Reshaping a nanobody against an Spx/MgsR family regulator

The surface this nanobody covers is mostly helical, a patch of leucine, isoleucine and methionine edged with charged side chains. It belongs to an Spx/MgsR family RNA polymerase-binding regulatory protein from the PVC group of bacteria. Every structure and binding verdict here comes from computation, not experiment.

The target: MDSTLYVIDHCTTCKKGVEFLKVHNIGYKKVSLKEKAPTLLELSSMLEFVKGDVKKLFNTSGLLYKEMNLKDKLMSMSQDEKLILLSREGMLVKRPFLLTKKGGLVGFKEKEWSSLLQSLLK

The starting nanobody: QVQLQESGGGLVQPGGSLRLSCAASGSNFKIVEIGWYRQAPGKQREQVATIIVGVYKKYADSVKGRFTISRDNAKNTVYLQMNSLKPEDTAVYYCNAERLISRGIEEESWGQGTQVTVSS

Modelled complex:
């Protein structure tokens, strides 16, 4: 399975993720969140990688998240409803959003990305 | 299976208003997205307005500021308030609902459509 990286253009943390993968020669498919959100199955997999913390999958600092007042509305939503919402609007998805055969990560943190890289190279 | 019944279409002058209703009935499946699409003669069906999981309303650019989608949970009914109507809004308007059967399996239901005609 090839790796998939969901990003937004002009996103500083996304550029860090892209550069990290390029520097380490990791093959991946780049997908724009403006054009396509992760599928419900991809989001379900990522939810497992973030240990069930569905809030980590949301771009909580994003304009759309704030405009929708999702901070308050998420409390009344089921887990399935949260994943469906993310699958229908990629601008709500925490980015960069990286799925690989060995794991998945949201947001760029070099320590976490380095650990995943080490797993991929074994 | 969800069954959808539209009402409220008709003939209206430019600048006028109409309110479309879509009553949902059938099994107690959780509807995760419901809203309105339209199809003008010779054109492809396009999204007009939808409500996703009860919290996210999406509108086509051409109707923003003029149309408002809303939901009455007690009547299990979705409305499309259409203001400042233009001849370009002339189309058959369809109600569409998606429900989640299980994770990874979704089903669509469509209404029969209601004609909206905007002409002087």
């Amino acid at each position: 399975m090839d790796s998939t990286l969901y990003v937004i253009d002009h996103c500083t943390t996304c550029k860090k993720g892209v550069e990290f993968l390029k520097v380490h020669n990791i093959g991946y498919k780049k997908v724009s969140l403006k054009e396509k959100a992760p599928t419900l199955l991809e989001l379900s997999s990522m939810l497992e990688f973030v240990k069930g913390d569905v809030k980590k999958l949301f771009n909580t600092s994003g304009l759309l998240y704030k405009e929708m007042n999702l901070k308050d509305k998420l409390m009344s939503m089921s887990q399935d409803e949260k994943l469906i919402l993310l699958s229908r609007e990629g601008m709500l998805v925490k980015r960069p959003f990286l799925l690989t055969k060995k794991g998945g990560l949201v947001g760029f943190k070099e320590k976490e990305w380095s650990s995943l890289l080490q797993s991929l190279l074994k | 299976q969800v069954q959808l019944q539209e009402s409220g279409g008709g003939l209206v002058q430019p600048g006028g208003s109409l309110r479309l209703s879509c009553a949902a009935s059938g099994s107690n499946f959780k509807i995760v997205e419901i809203g309105w699409y339209r199809q003008a003669p010779g054109k492809q069906r396009e999204q007009v307005a939808t409500i996703i999981v009860g919290v996210y309303k999406k509108y086509a650019d051409s109707v923003k500021g003029r149309f408002t989608i809303s939901r009455d949970n007690a009547k299990n009914t979705v409305y499309l308030q259409m203001n400042s109507l233009k001849p370009e809004d002339t189309a058959v308007y369809y109600c569409n609902a998606e429900r989640l059967i299980s994770r990874g399996i979704e089903e669509e239901s469509w209404g029969q459509g209601t004609q909206v005609t905007v002409s002087s």

Numbering runs sequentially along each chain. The binder's CDR2 loop lies across the hydrophobic patch, while its E33, E98 and E106 pair with target R88. Each step applies substitutions to the incumbent, the best design so far.

When introduced into this binder, V53G+R103G is predicted to impair binding. V53 in CDR2 rests on target M77, E81, I84 and L85, and glycine only grazes the first two. In CDR3, R103 gives up its salt bridge to target D80. Either loss could be responsible, and the starting design stays.

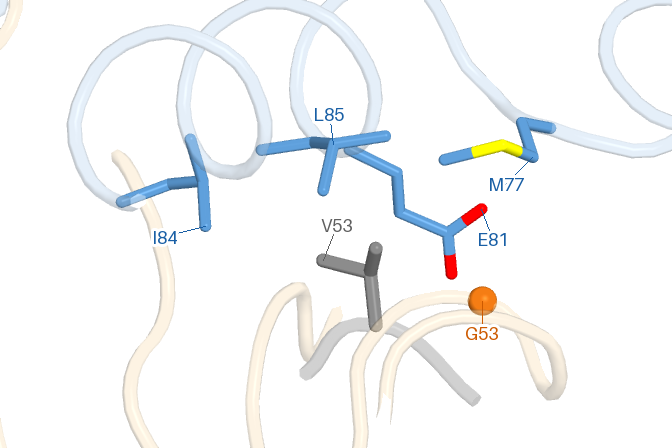
V53G beside target M77, E81, I84 and L85, with the old side chain gray, the new residue orange and the target blue. The close-ups each come from a single predicted structure, whose polar contacts are dashed; only those that persist from model to model count as bonds in the text.

Variant K30R+I101T is modelled as affinity-lowering. Arginine keeps the charge of K30 in CDR1 but loses its salt bridge to target E81, and the bridge from R103 to target D80 also goes. Position 101 makes no steady contact either way.

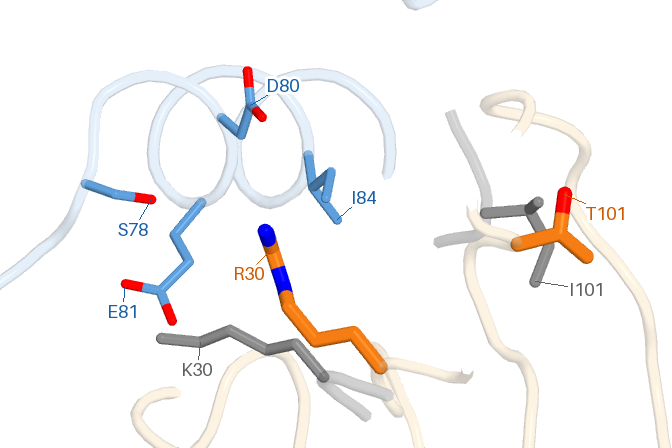
K30R+I101T near target S78, D80, E81 and I84.

For G104M+E108H, the computed call is better. G104 in CDR3 only brushes target L40, whereas methionine supplies a flexible hydrophobic side chain that settles on target L41. Position 108 holds no lasting contact, so methionine is the likelier contributor, though it is not tested alone. This becomes the incumbent.

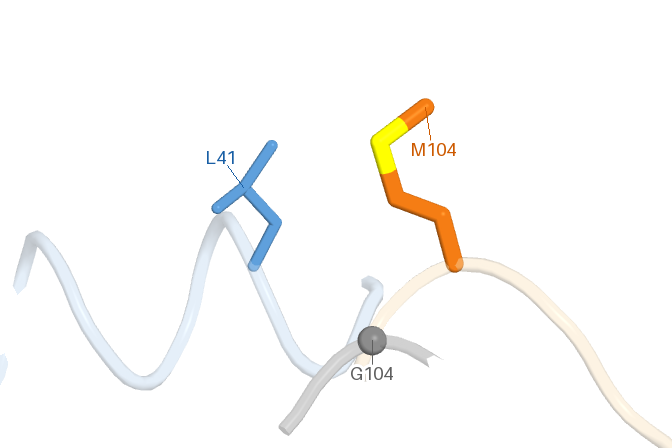
G104M with target L41.

Introducing Y56I+L100I+R103G is predicted to impair binding severely. In the incumbent, Y56 covers target L64, M68 and L85 and hydrogen-bonds to E89. L100 lies on target L40 and I84, and R103 reaches target L40, S44 and D80. The variant has no reliable pose, so the damage cannot be apportioned.

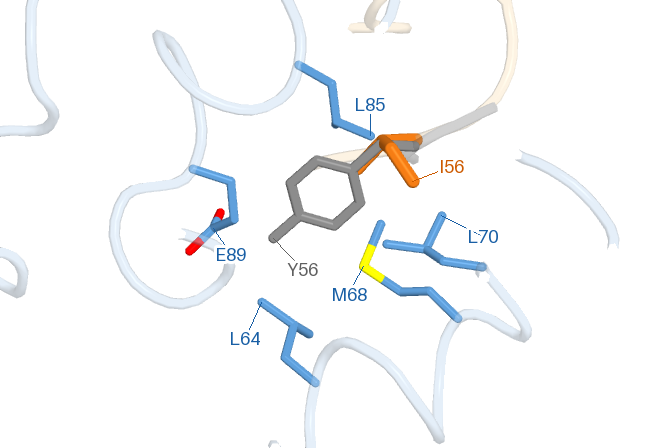
Y56I among target L64, M68, L70, L85 and E89.

Variant I52F is modelled as strongly affinity-lowering. I52 in CDR2 sits against target L85 and R88, and with phenylalanine no convincing complex emerges. Both side chains are hydrophobic, which suggests that shape matters here.

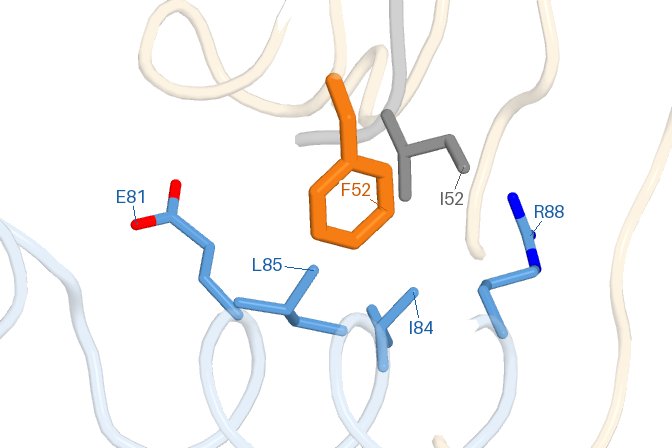
I52F beside target E81, I84, L85 and R88.

For V55I+Y56F+M104A, the prediction is worse. I55 still meets target K73 and M77, and A104 still meets target L41. F56 keeps the ring's packing but lacks the hydroxyl that bonds to target E89. That bond, or the smaller side chain at 104, may account for the drop.

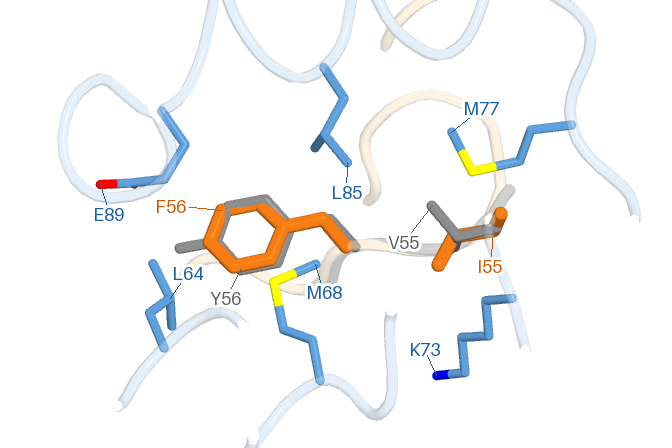
Y56F and V55I with target L64, M68, K73, M77, L85 and E89.

Adding V32W+M104V is expected to weaken binding. Tryptophan extends the CDR1 contact from target I84 to E81 as well, and valine stays on target L41. With no partner lost, the contacts leave this result unexplained.

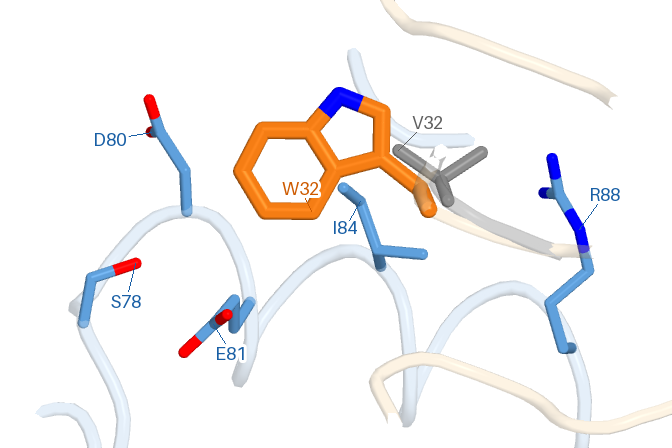
V32W near target S78, D80, E81, I84 and R88.

Variant I52E+V55F+R103M is predicted to be strongly affinity-lowering. It puts a negative charge where I52 meets target L85, enlarges V55 beside target K73 and M77, and removes the charge facing target D80. Any of these might explain why no dependable pose is found.

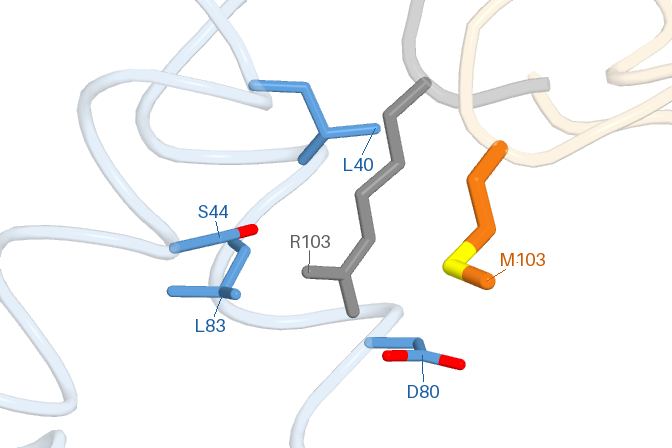
R103M, laid onto the earlier design's pose, with target L40, S44, D80 and L83.

For E33Y+L100I+R103Q, the computed call is far worse. Neutral side chains cannot keep the salt bridges from E33 to target R88 and from R103 to target D80, and isoleucine reshapes the residue lying on target I84. The variant cannot be placed with confidence.

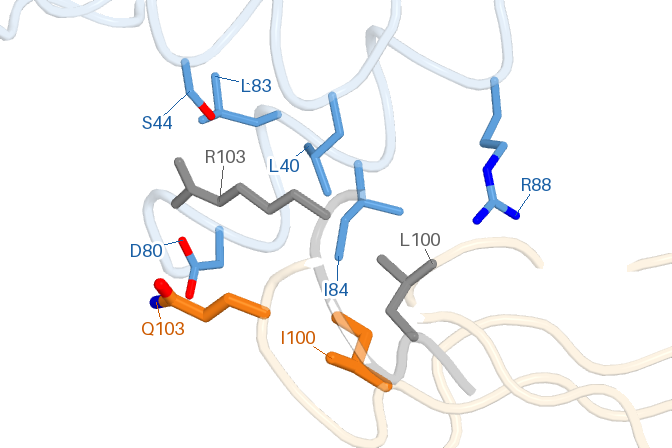
R103Q and L100I, laid onto the earlier design's pose, with target L40, S44, D80, L83, I84 and R88.

In this binder, I52R+R103H is predicted to impair binding sharply. Arginine at 52 would bring positive charge up to target R88, while the shorter, mostly neutral histidine seems a poor partner for target D80. Both are inferences, as the pose is unresolved.

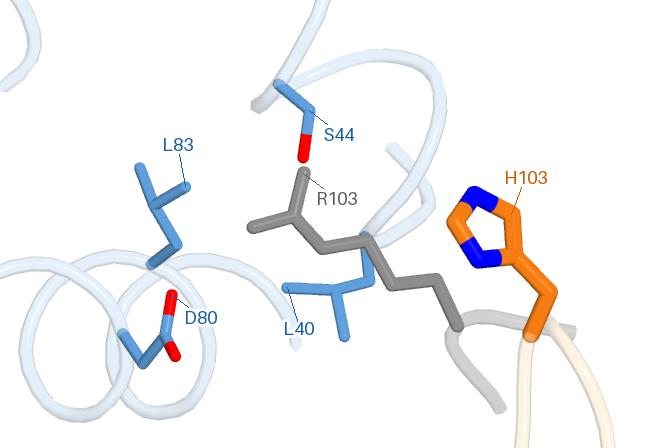
R103H, laid onto the earlier design's pose, with target L40, S44, D80 and L83.

Variant I52Y+Y56F+E98Y is modelled as strongly affinity-lowering. Y52 stays on target L85 and R88 and hydrogen-bonds to E89, while F56 shifts toward target L70, K73 and M77. Neither position 98 nor E106 now bridges to target R88. The larger ring at 52 may be disturbing the fit.

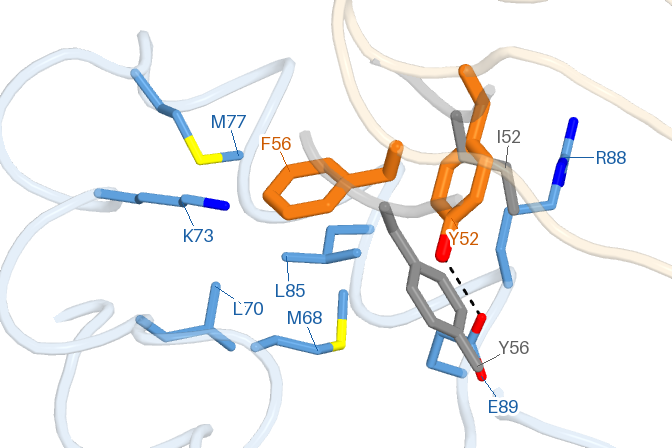
Y56F and I52Y with target M68, L70, K73, M77, L85, R88 and E89.

For E98V, the prediction is better. Valine surrenders a CDR3 salt bridge and hardly reaches target R88, but L100 gains contact with target D80, and E106 with target L40. With E33 and E106 already pairing with that arginine, a third acid may be surplus, and a small neutral residue may let the loop settle. This is the new incumbent.

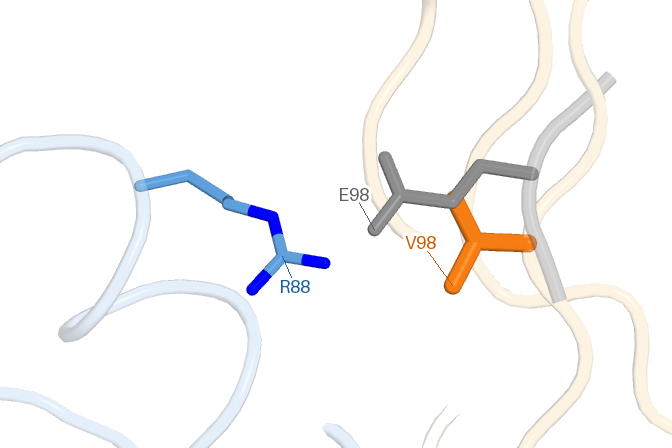
E98V beside target R88.

Introducing V98F+R103Y+E106M is expected to impair binding. F98 leans on target R88 and M106 on target I84, but the bridges from R103 to target D80 and from E106 to target R88 disappear. The new packing, and a bridge from K30 to target E81, apparently fail to compensate.

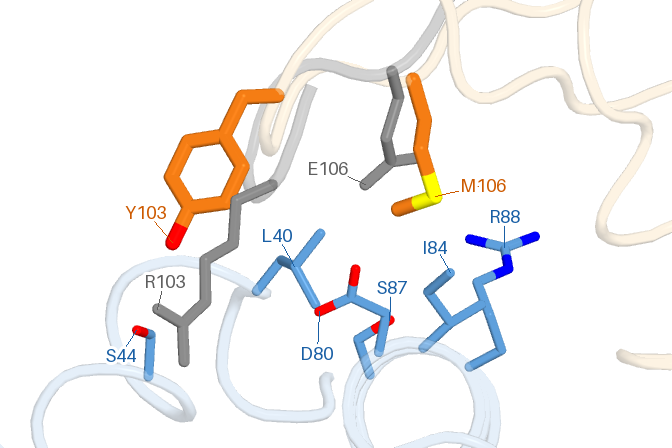
E106M and R103Y with target L40, S44, D80, I84, S87 and R88.

Variant K57P+R103G is modelled as affinity-lowering. Position 57 in CDR2 has no stable contact before or after. G103 trades the bridge to target D80 for a backbone hydrogen bond to S44, and both I52 and V53 lose some packing.

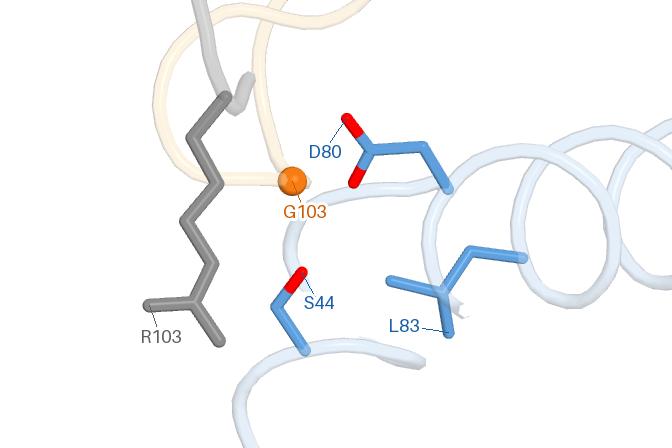
R103G near target S44, D80 and L83.

For I52P+V53L+V55P, the computed call is far worse. All three positions face the target's hydrophobic patch, from M77 to L85. Two prolines could distort CDR2, which would fit the lack of a credible pose.

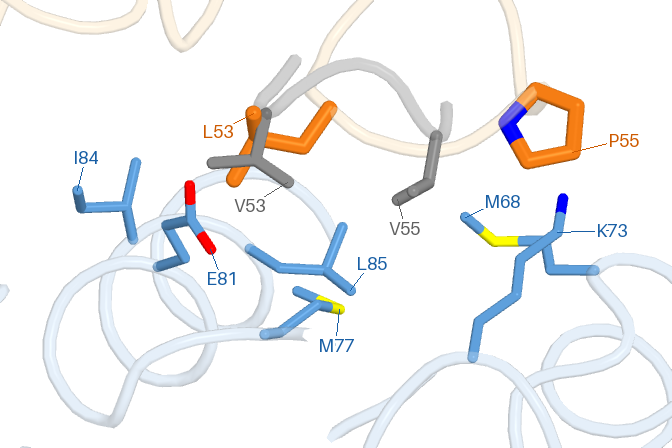
V53L and V55P with target M68, K73, M77, E81, I84 and L85.

Adding V32G+E33L+L100V is predicted to weaken binding greatly. G32 loses hold of target I84, and L33 touches target R88 without being able to pair with its charge. V100 keeps its partners and adds target L40, but I52 and V53 shed contacts. The CDR1 changes look the likelier cause.

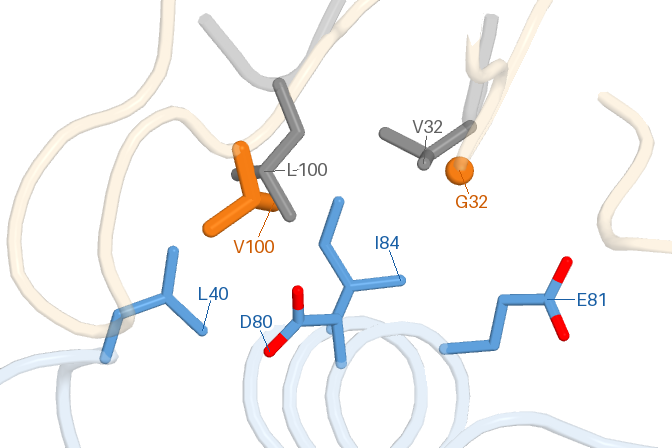
L100V and V32G with target L40, D80, E81 and I84.

Variant N28T+V53G+K57P is modelled as affinity-enhancing and becomes the incumbent. Position 28 remains without a steady partner, and G53 gives up valine's packing. However, P57 now rests on target M68, V32 spreads onto target D80 and E81, and the V55 backbone hydrogen-bonds to target K73. Y56 leaves target L64, and K58 loses its bond to the target R88 backbone. Glycine and proline may together reseat CDR2, though neither is isolated. Their earlier setbacks both included R103G, which points to that substitution as the liability.

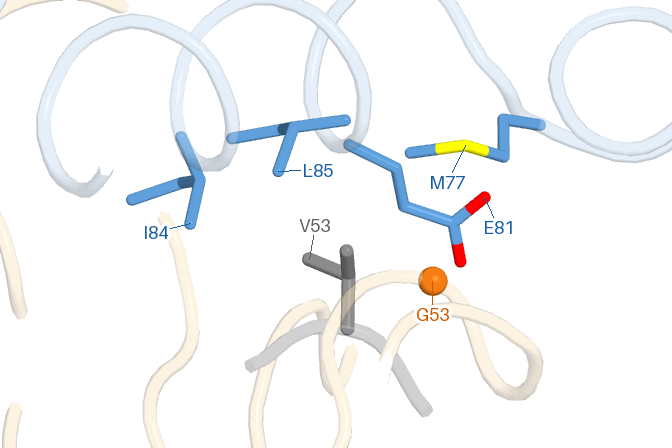
V53G beside target M77, E81, I84 and L85.

The best design overall carries N28T+V53G+K57P+E98V+G104M. It has a confidently modelled interface and is predicted to bind far better than the start.

Its sequence: QVQLQESGGGLVQPGGSLRLSCAASGSTFKIVEIGWYRQAPGKQREQVATIIGGVYPKYADSVKGRFTISRDNAKNTVYLQMNSLKPEDTAVYYCNAVRLISRMIEEHSWGQGTQVTVSS

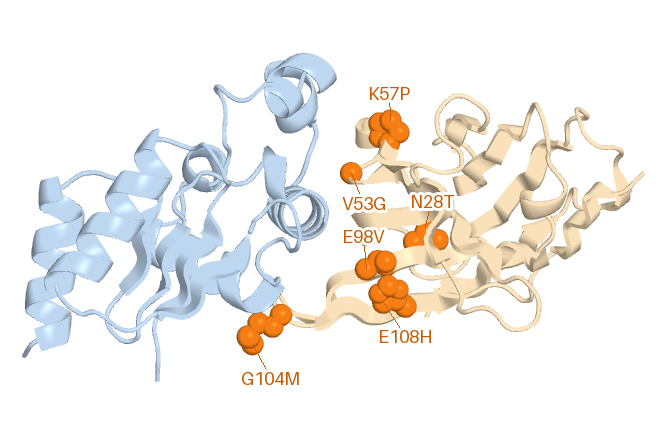
The final complex, with the target pale blue, the binder pale orange and the side chains that differ from the start as orange spheres.

For this target, the predictions favor a hydrophobic center held by a few well-placed charges. On the binder, that means isoleucine at 52 against target L85 and R88, and tyrosine at 56 over target M68, L70 and L92. Modest aliphatic residues suit 32 and 100, by target I84, and 55, by target M77. Methionine at 104 reaches target L41, and glycine at 53 with proline at 57 appears to suit CDR2.

The favored charges are E33 and E106 for target R88, K58 for target E89, and R103 for target D80, while position 98 does better with valine than with a third acid. The predictions argue against replacing I52, stripping the acids at 33 or 106, or adding aromatic bulk at 32 or 98, although only I52F tests any of these alone. Every variant lacking R103 also fares worse, always alongside other substitutions, so that arginine looks worth keeping.